Target, archaeal large ribosomal subunit protein eL19: MNTRQQKELAARMLKVGKDRVWLSPDNAEDISSAITRHDIRTLVDKGVIKVSPLTGQSRVRARKIAEQKKKSLRSGFGSRKGTAKTRSNPKSQWMKKIRSLRVELLKLKAKEIILSTEYTKLYRLSTSGFFRNKSHLNLYIKKLKE

Starting binder, a 65-residue minibinder: SNEDYVEAIAIGLRNENAEFAVRGYRRLKERVGDSDAIIEMFFDVPGATDDIIVRAIRLILEEEQ

The site had two parts. Binder helices 1 and 2 faced the target's N-terminal region, from Q5 to M13 and from S32 to R37. Binder helices 3 and 4 lay along the target's R99 to E112, where basic side chains surround the nonpolar V103, L106 and A110. All structures and outcomes here were computed, and none was measured in the lab. Each variant was made from the best design so far, called the working design, and compared with it.

V54P changed a valine in binder helix 4 that rested against the target's L106, K109 and A110. Our model estimated that the edit greatly diminished binding. The variant could not be placed reliably on the target. Proline lacks the backbone NH that a helix needs for hydrogen bonding, so it probably distorted helix 4 right where it met the target.

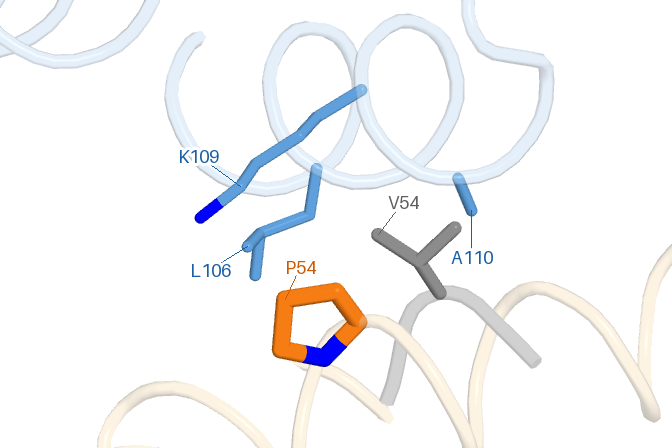
V54P beside the target's L106, K109 and A110, with the old side chain gray, the new one orange and target residues blue. In every panel, a dashed line is a polar contact in that particular model; only those that persist from model to model count as bonds in the text.

I11V+N17T altered the binder's I11, which lay against the target's Q5, E8 and L9, and its loop residue N17, which hydrogen-bonded to that same Q5. The variant's predicted grip on the target loosened sharply, and no dependable arrangement emerged. Both replacements have a shorter reach and may have fallen short of the target's first helix, though their effects could not be separated.

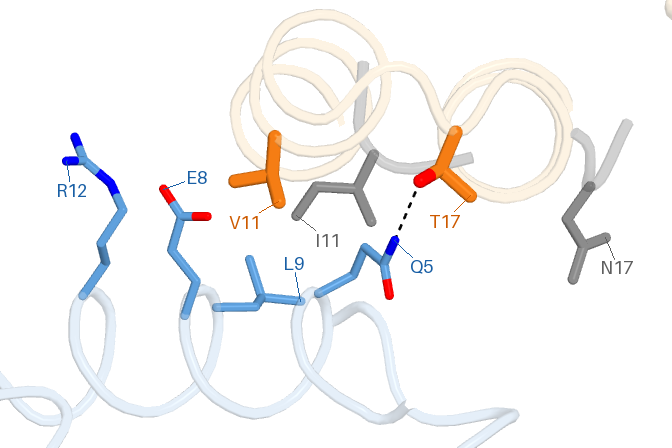
I11V+N17T with the target's Q5, E8, L9 and R12.

N17Y+D51Q replaced the binder asparagine bonded to the target's Q5, along with a helix 4 aspartate that had no lasting contact with the target. Bearing these substitutions, the binder was predicted to bind far less strongly, and its position became uncertain. A bulky tyrosine may be a poor substitute for the small amide at 17, but D51Q could also have contributed.

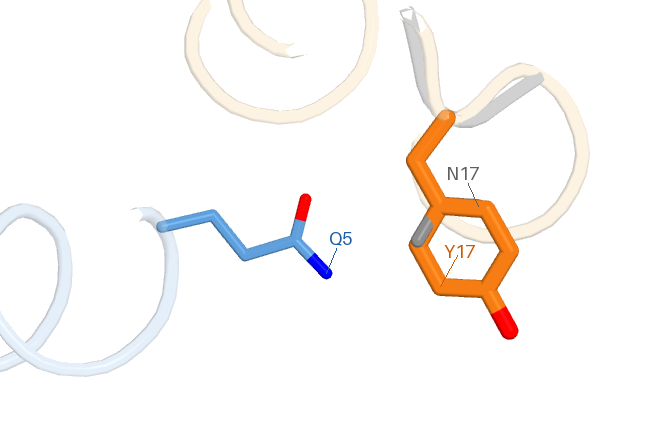
N17Y near the target's Q5, with the variant superimposed on the earlier design's pose.

R58M replaced an arginine in binder helix 4 that formed a salt bridge with the target's E112. The variant showed greatly reduced binding in the prediction, with no trustworthy placement. Methionine keeps much of arginine's length but has neither its charge nor its hydrogen-bond donors, which suggests that this end of the site needed a polar tip.

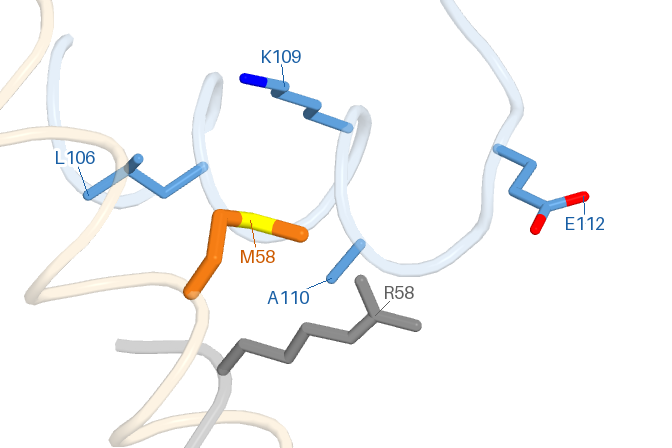
R58M with the target's L106, K109, A110 and E112.

R23W+G24V changed neighbours in binder helix 2, where R23 hydrogen-bonded to the backbone of the target's S32 and G24 only grazed the target's I35. Against the target, this form was predicted to perform worse than the working design. How it would sit was unclear. Tryptophan may have lost the backbone bond, or the branched valine may have crowded the target's I35.

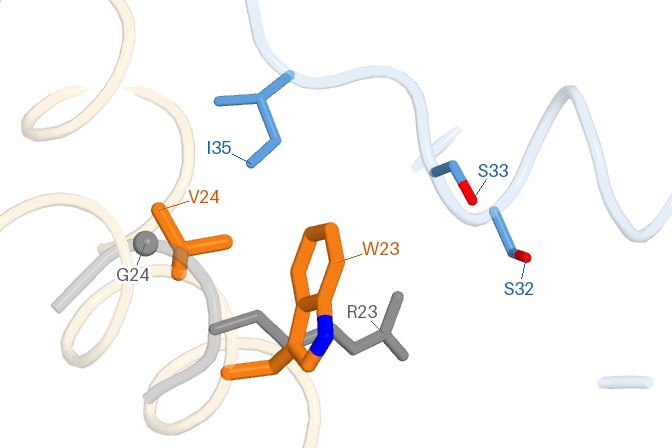
R23W+G24V with the target's S32, S33 and I35.

L61Q swapped a leucine near the end of binder helix 4, lying against the target's K111, for a polar residue of similar size. Owing to this edit, the modelled complex weakened, and its geometry was left in doubt. A lysine offers a hydrocarbon stem as well as a charge, and leucine probably covered that stem better than glutamine could.

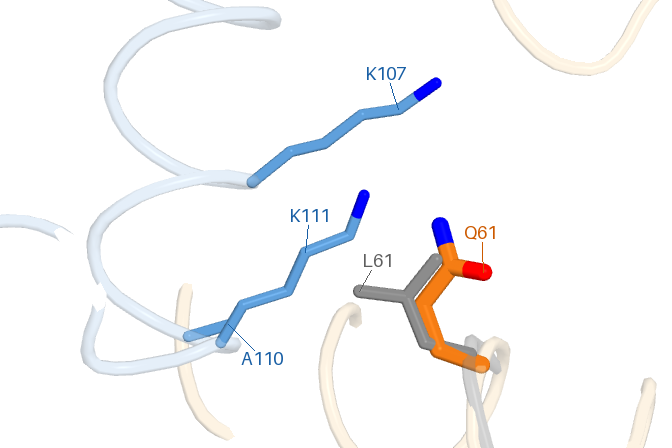
L61Q with the target's K107, A110 and K111, the variant overlaid on the earlier design's pose.

F43M changed the phenylalanine in binder helix 3 that sat among the target's R99, R102, V103 and L106. Our model estimated that the edit boosted binding, and the variant became the working design. Methionine touched the same residues, while the binder's E40 gained a salt bridge with the target's R99. A flexible nonpolar chain probably fitted between the arginine stems and the hydrophobic residues more easily than a rigid ring.

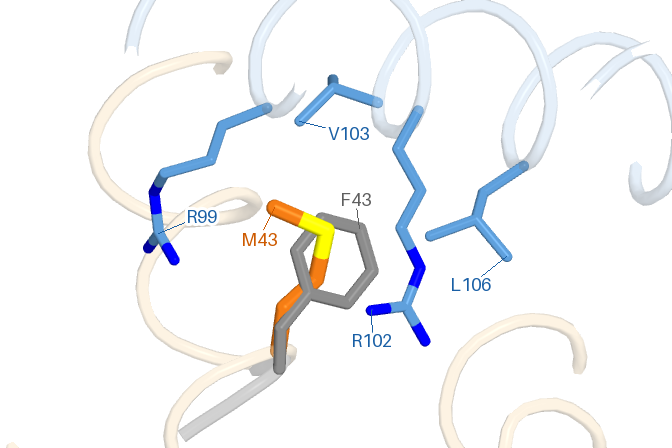
F43M among the target's R99, R102, V103 and L106.

M43H put a histidine in place of that binder methionine, with its contacts to the target's R99, R102, V103 and L106. The variant's computed grip loosened. Histidine kept no consistent contact, and despite some gains elsewhere, the binder's E40 lost its backbone hydrogen bond to the target's R99 and the binder's D50 lost its salt bridge to the target's R102. A polar ring apparently could not fill this largely hydrocarbon patch.

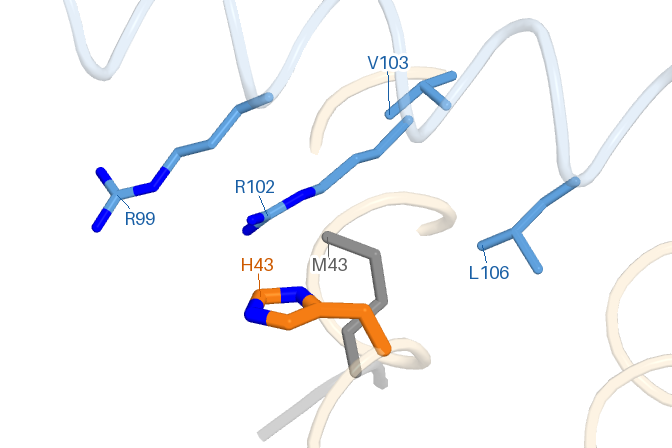
M43H with the target's R99, R102, V103 and L106.

E40D shortened a glutamate in binder helix 3 that touched the target's V103 and held the target's R99 through a salt bridge and a backbone hydrogen bond. With this substitution, the binder was expected to bind with about the same strength, so the working design stayed. Aspartate kept both bonds to the target's R99 but no longer reached V103. The acidic group seemed to matter more than chain length.

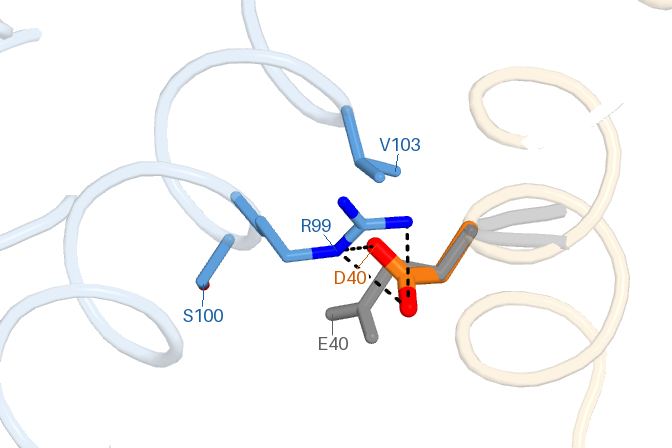
E40D with the target's R99, S100 and V103.

E7K reversed the charge of a glutamate in binder helix 1 that lay against the target's R12 and M13 and formed salt bridges with the target's R12 and R37. The variant showed essentially unchanged predicted binding and was not adopted. Lysine lost those contacts and brought a positive charge near the target's R37. The salt bridges were probably worth little, as is common for ion pairs open to water.

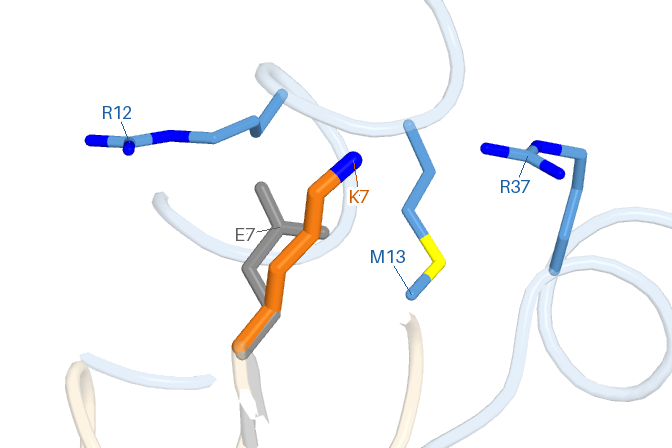
E7K with the target's R12, M13 and R37.

D36F+M43E made two edits in binder helix 3, where D36 paired with the target's K107 and M43 nestled among the target's R99, R102, V103 and L106. This form was predicted to perform far worse than the working design, and it found no convincing position on the target. Losing the salt bridge could have been responsible. So could placing a charge against the target's V103 and L106, even with arginines nearby, which would agree with the M43H result.

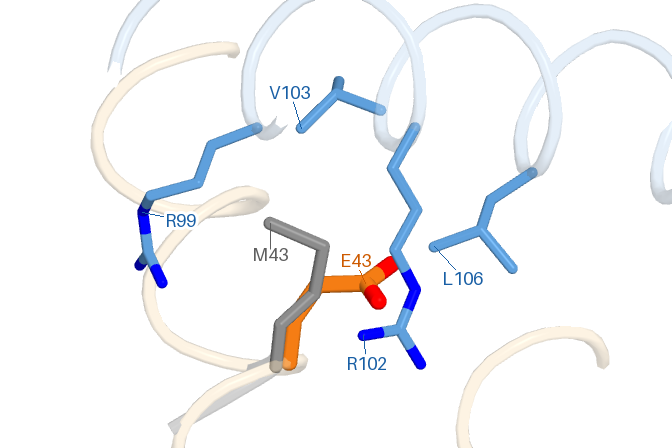
M43E with the target's R99, R102, V103 and L106, the variant superimposed on the earlier design's pose.

A8S+G24A slightly enlarged two residues, in binder helices 1 and 2, that each only brushed the target's I35. Owing to the pair, the predicted complex strengthened, and both edits entered the working design. The binder's S8 now lay against the target's I35 and hydrogen-bonded to its backbone, while A24 still made only glancing contact. The binder's D4 lost its bonds to the target's R37. The serine's new bond is a plausible cause, but alanine may also have steadied helix 2, and neither edit was tried alone.

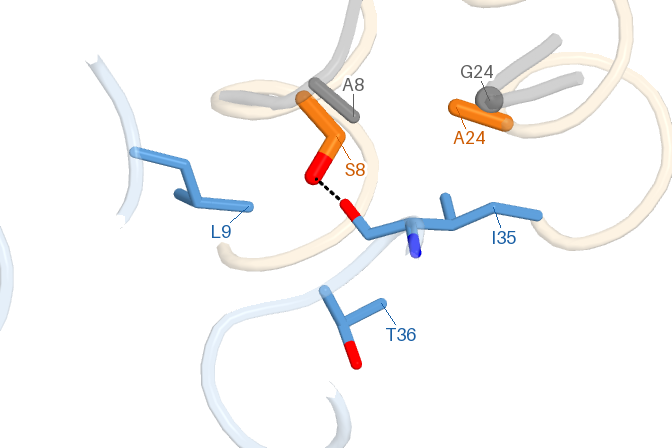
A8S+G24A with the target's L9, I35 and T36.

I11F+L61M changed the binder's I11, then in contact with the target's Q5, E8, L9 and R12, and the binder's L61, which leaned on the target's K111. Our model estimated that the pair diminished binding. F11 reached the target's M1 but left R12, and M61 touched the target's K107 as well as K111. The binder's D4 regained its bonds to the target's R37, but the salt bridges from binder E7 to target R12 and from binder R14 to target E8 disappeared. The larger ring may have shifted helix 1, although the methionine could equally have been the costly edit.

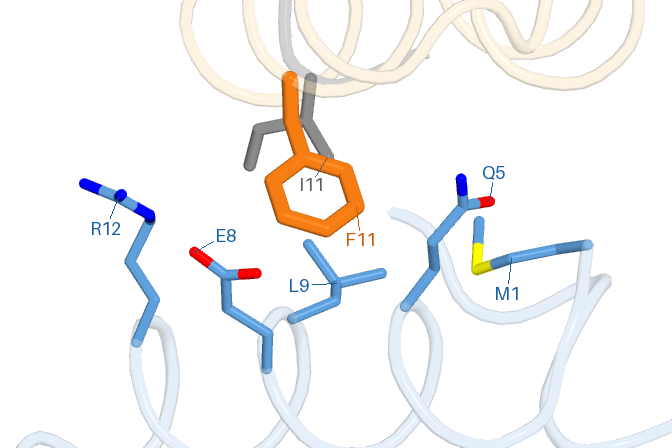
I11F with the target's M1, Q5, E8, L9 and R12.

I11F+M43L made the same edit to the binder isoleucine facing the target's Q5, E8, L9 and R12, this time also replacing the methionine among the target's R99, R102, V103 and L106. The modelled grip neither tightened nor loosened appreciably, and the working design was kept. F11 made the same contacts as before, the same salt bridges were lost, and L43 retained methionine's partners except the target's L106. This hints that L61M contributed to the previous decline, unless M43L was offsetting a cost of I11F here.

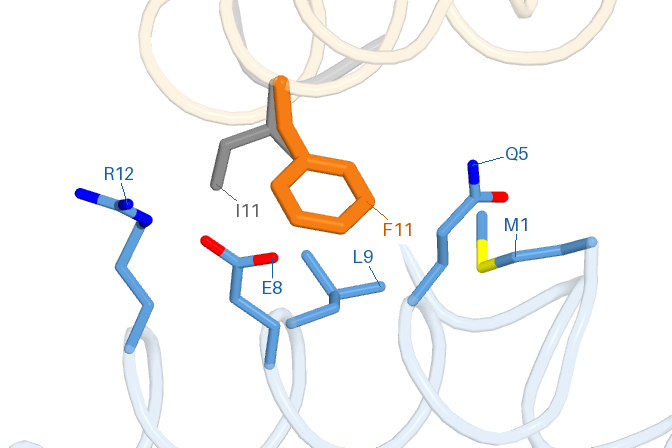
I11F, from I11F+M43L, with the target's M1, Q5, E8, L9 and R12.

E7V put a small nonpolar residue in place of the binder glutamate that bridged to the target's R12 and R37. Bearing this substitution, the binder was predicted to bind more strongly, and the edit was carried forward. Valine settled against the target's R12 and M13. The binder's D4 gained contact with the target's M13 and a hydrogen bond to the backbone of R37, though some contacts with the target's Q6 and I35 lapsed. Taken with E7K, this suggests that position 7 gained more from covering hydrocarbon than from carrying either charge.

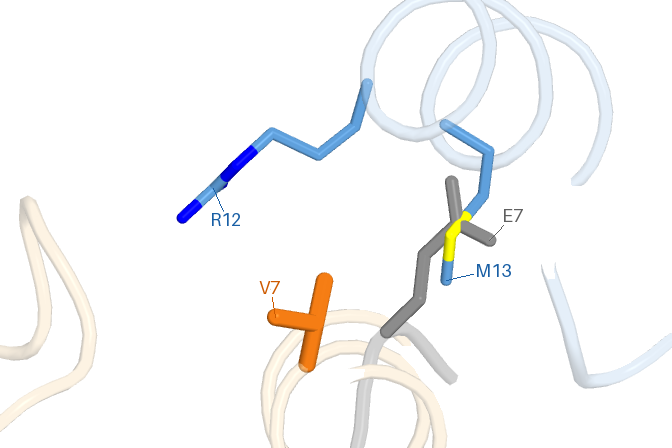
E7V with the target's R12 and M13, the old binder overlaid on the new pose.

D50Y replaced an aspartate in binder helix 4 that formed a salt bridge with the target's R102, hydrogen-bonded to the target's Y119 and touched L106. The variant showed much reduced binding in the prediction. Tyrosine still lay against the target's Y119 but made neither polar bond, and the binder's E40 lost its backbone bond to the target's R99. A compact carboxylate could serve two partners here, which the large neutral ring apparently could not.

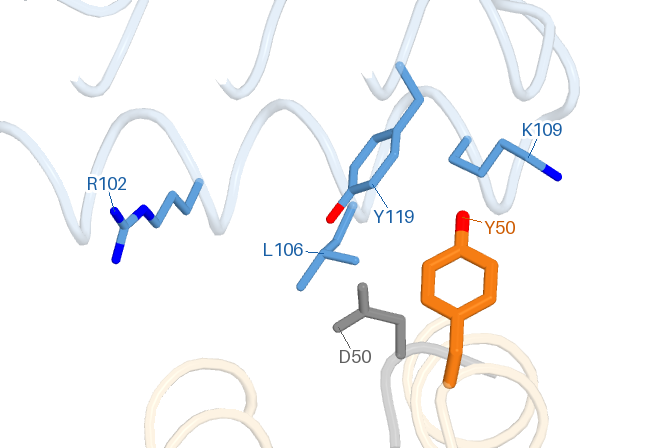
D50Y with the target's R102, L106, K109 and Y119.

S8I replaced the binder serine that hydrogen-bonded to the backbone of the target's I35. Against the target, this form was predicted to perform far worse than the working design. Isoleucine touched the target's L9 instead, and the binder's D4 lost its hold on the target's M13, T36 and R37. Since alanine had been accommodated here without a hydroxyl, bulk probably added to the loss of the bond by pushing the start of helix 1 away.

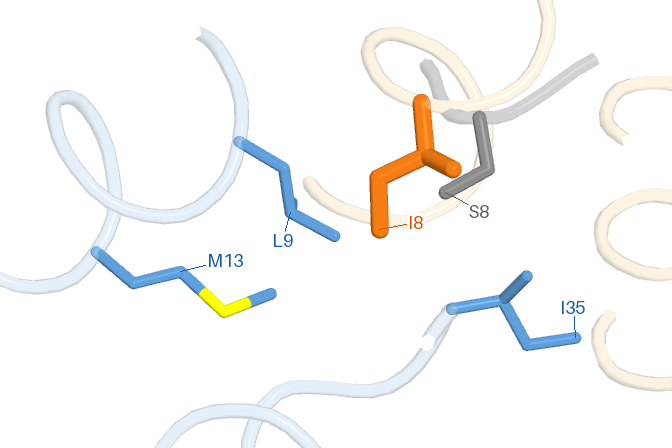
S8I with the target's L9, M13 and I35.

The best design overall carried E7V+A8S+G24A+F43M. It was predicted to bind far better than the starting binder, and its interface was modelled with confidence.

Final binder: SNEDYVVSIAIGLRNENAEFAVRAYRRLKERVGDSDAIIEMFMDVPGATDDIIVRAIRLILEEEQ

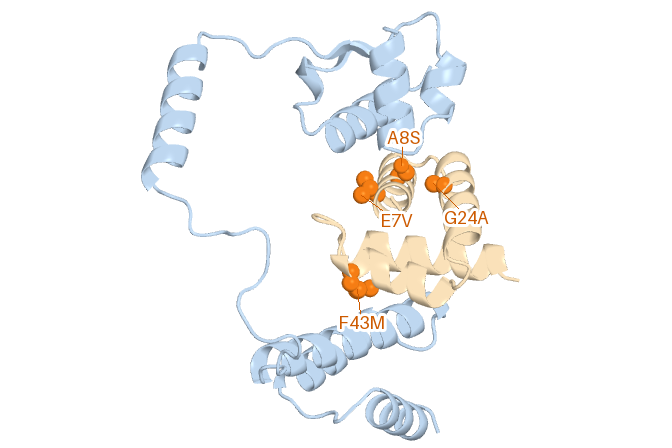
The whole final complex, with the target pale blue, the binder pale orange and the side chains that differ from the start as orange spheres.

At the target's N-terminal region, the predictions favored a close fit of modest side chains: valine at binder position 7 against the target's R12 and M13, and serine at 8 bonded to the backbone of the target's I35, introduced together with alanine at 24. The binder's I11, N17 and R23 were retained, facing the target's L9, Q5 and S32 respectively, although they were only ever changed in pairs of edits.

Along the target's basic helix, the predictions favored nonpolar side chains over the hydrocarbon surface and charged ones around it. That meant methionine at binder position 43 on the target's V103 and L106, valine at 54 by the target's A110, and leucine at 61 on the target's K111. It also meant aspartate at 50 for the target's R102 and Y119, either acid at 40 for the target's R99, and arginine at 58, which finally bonded to the backbone of the target's A110 rather than to E112. The changes to avoid, by these predictions, were proline within helix 4, bulk at 8, polar residues at 43 or 61, and uncharged replacements such as tyrosine at 50 or methionine at 58.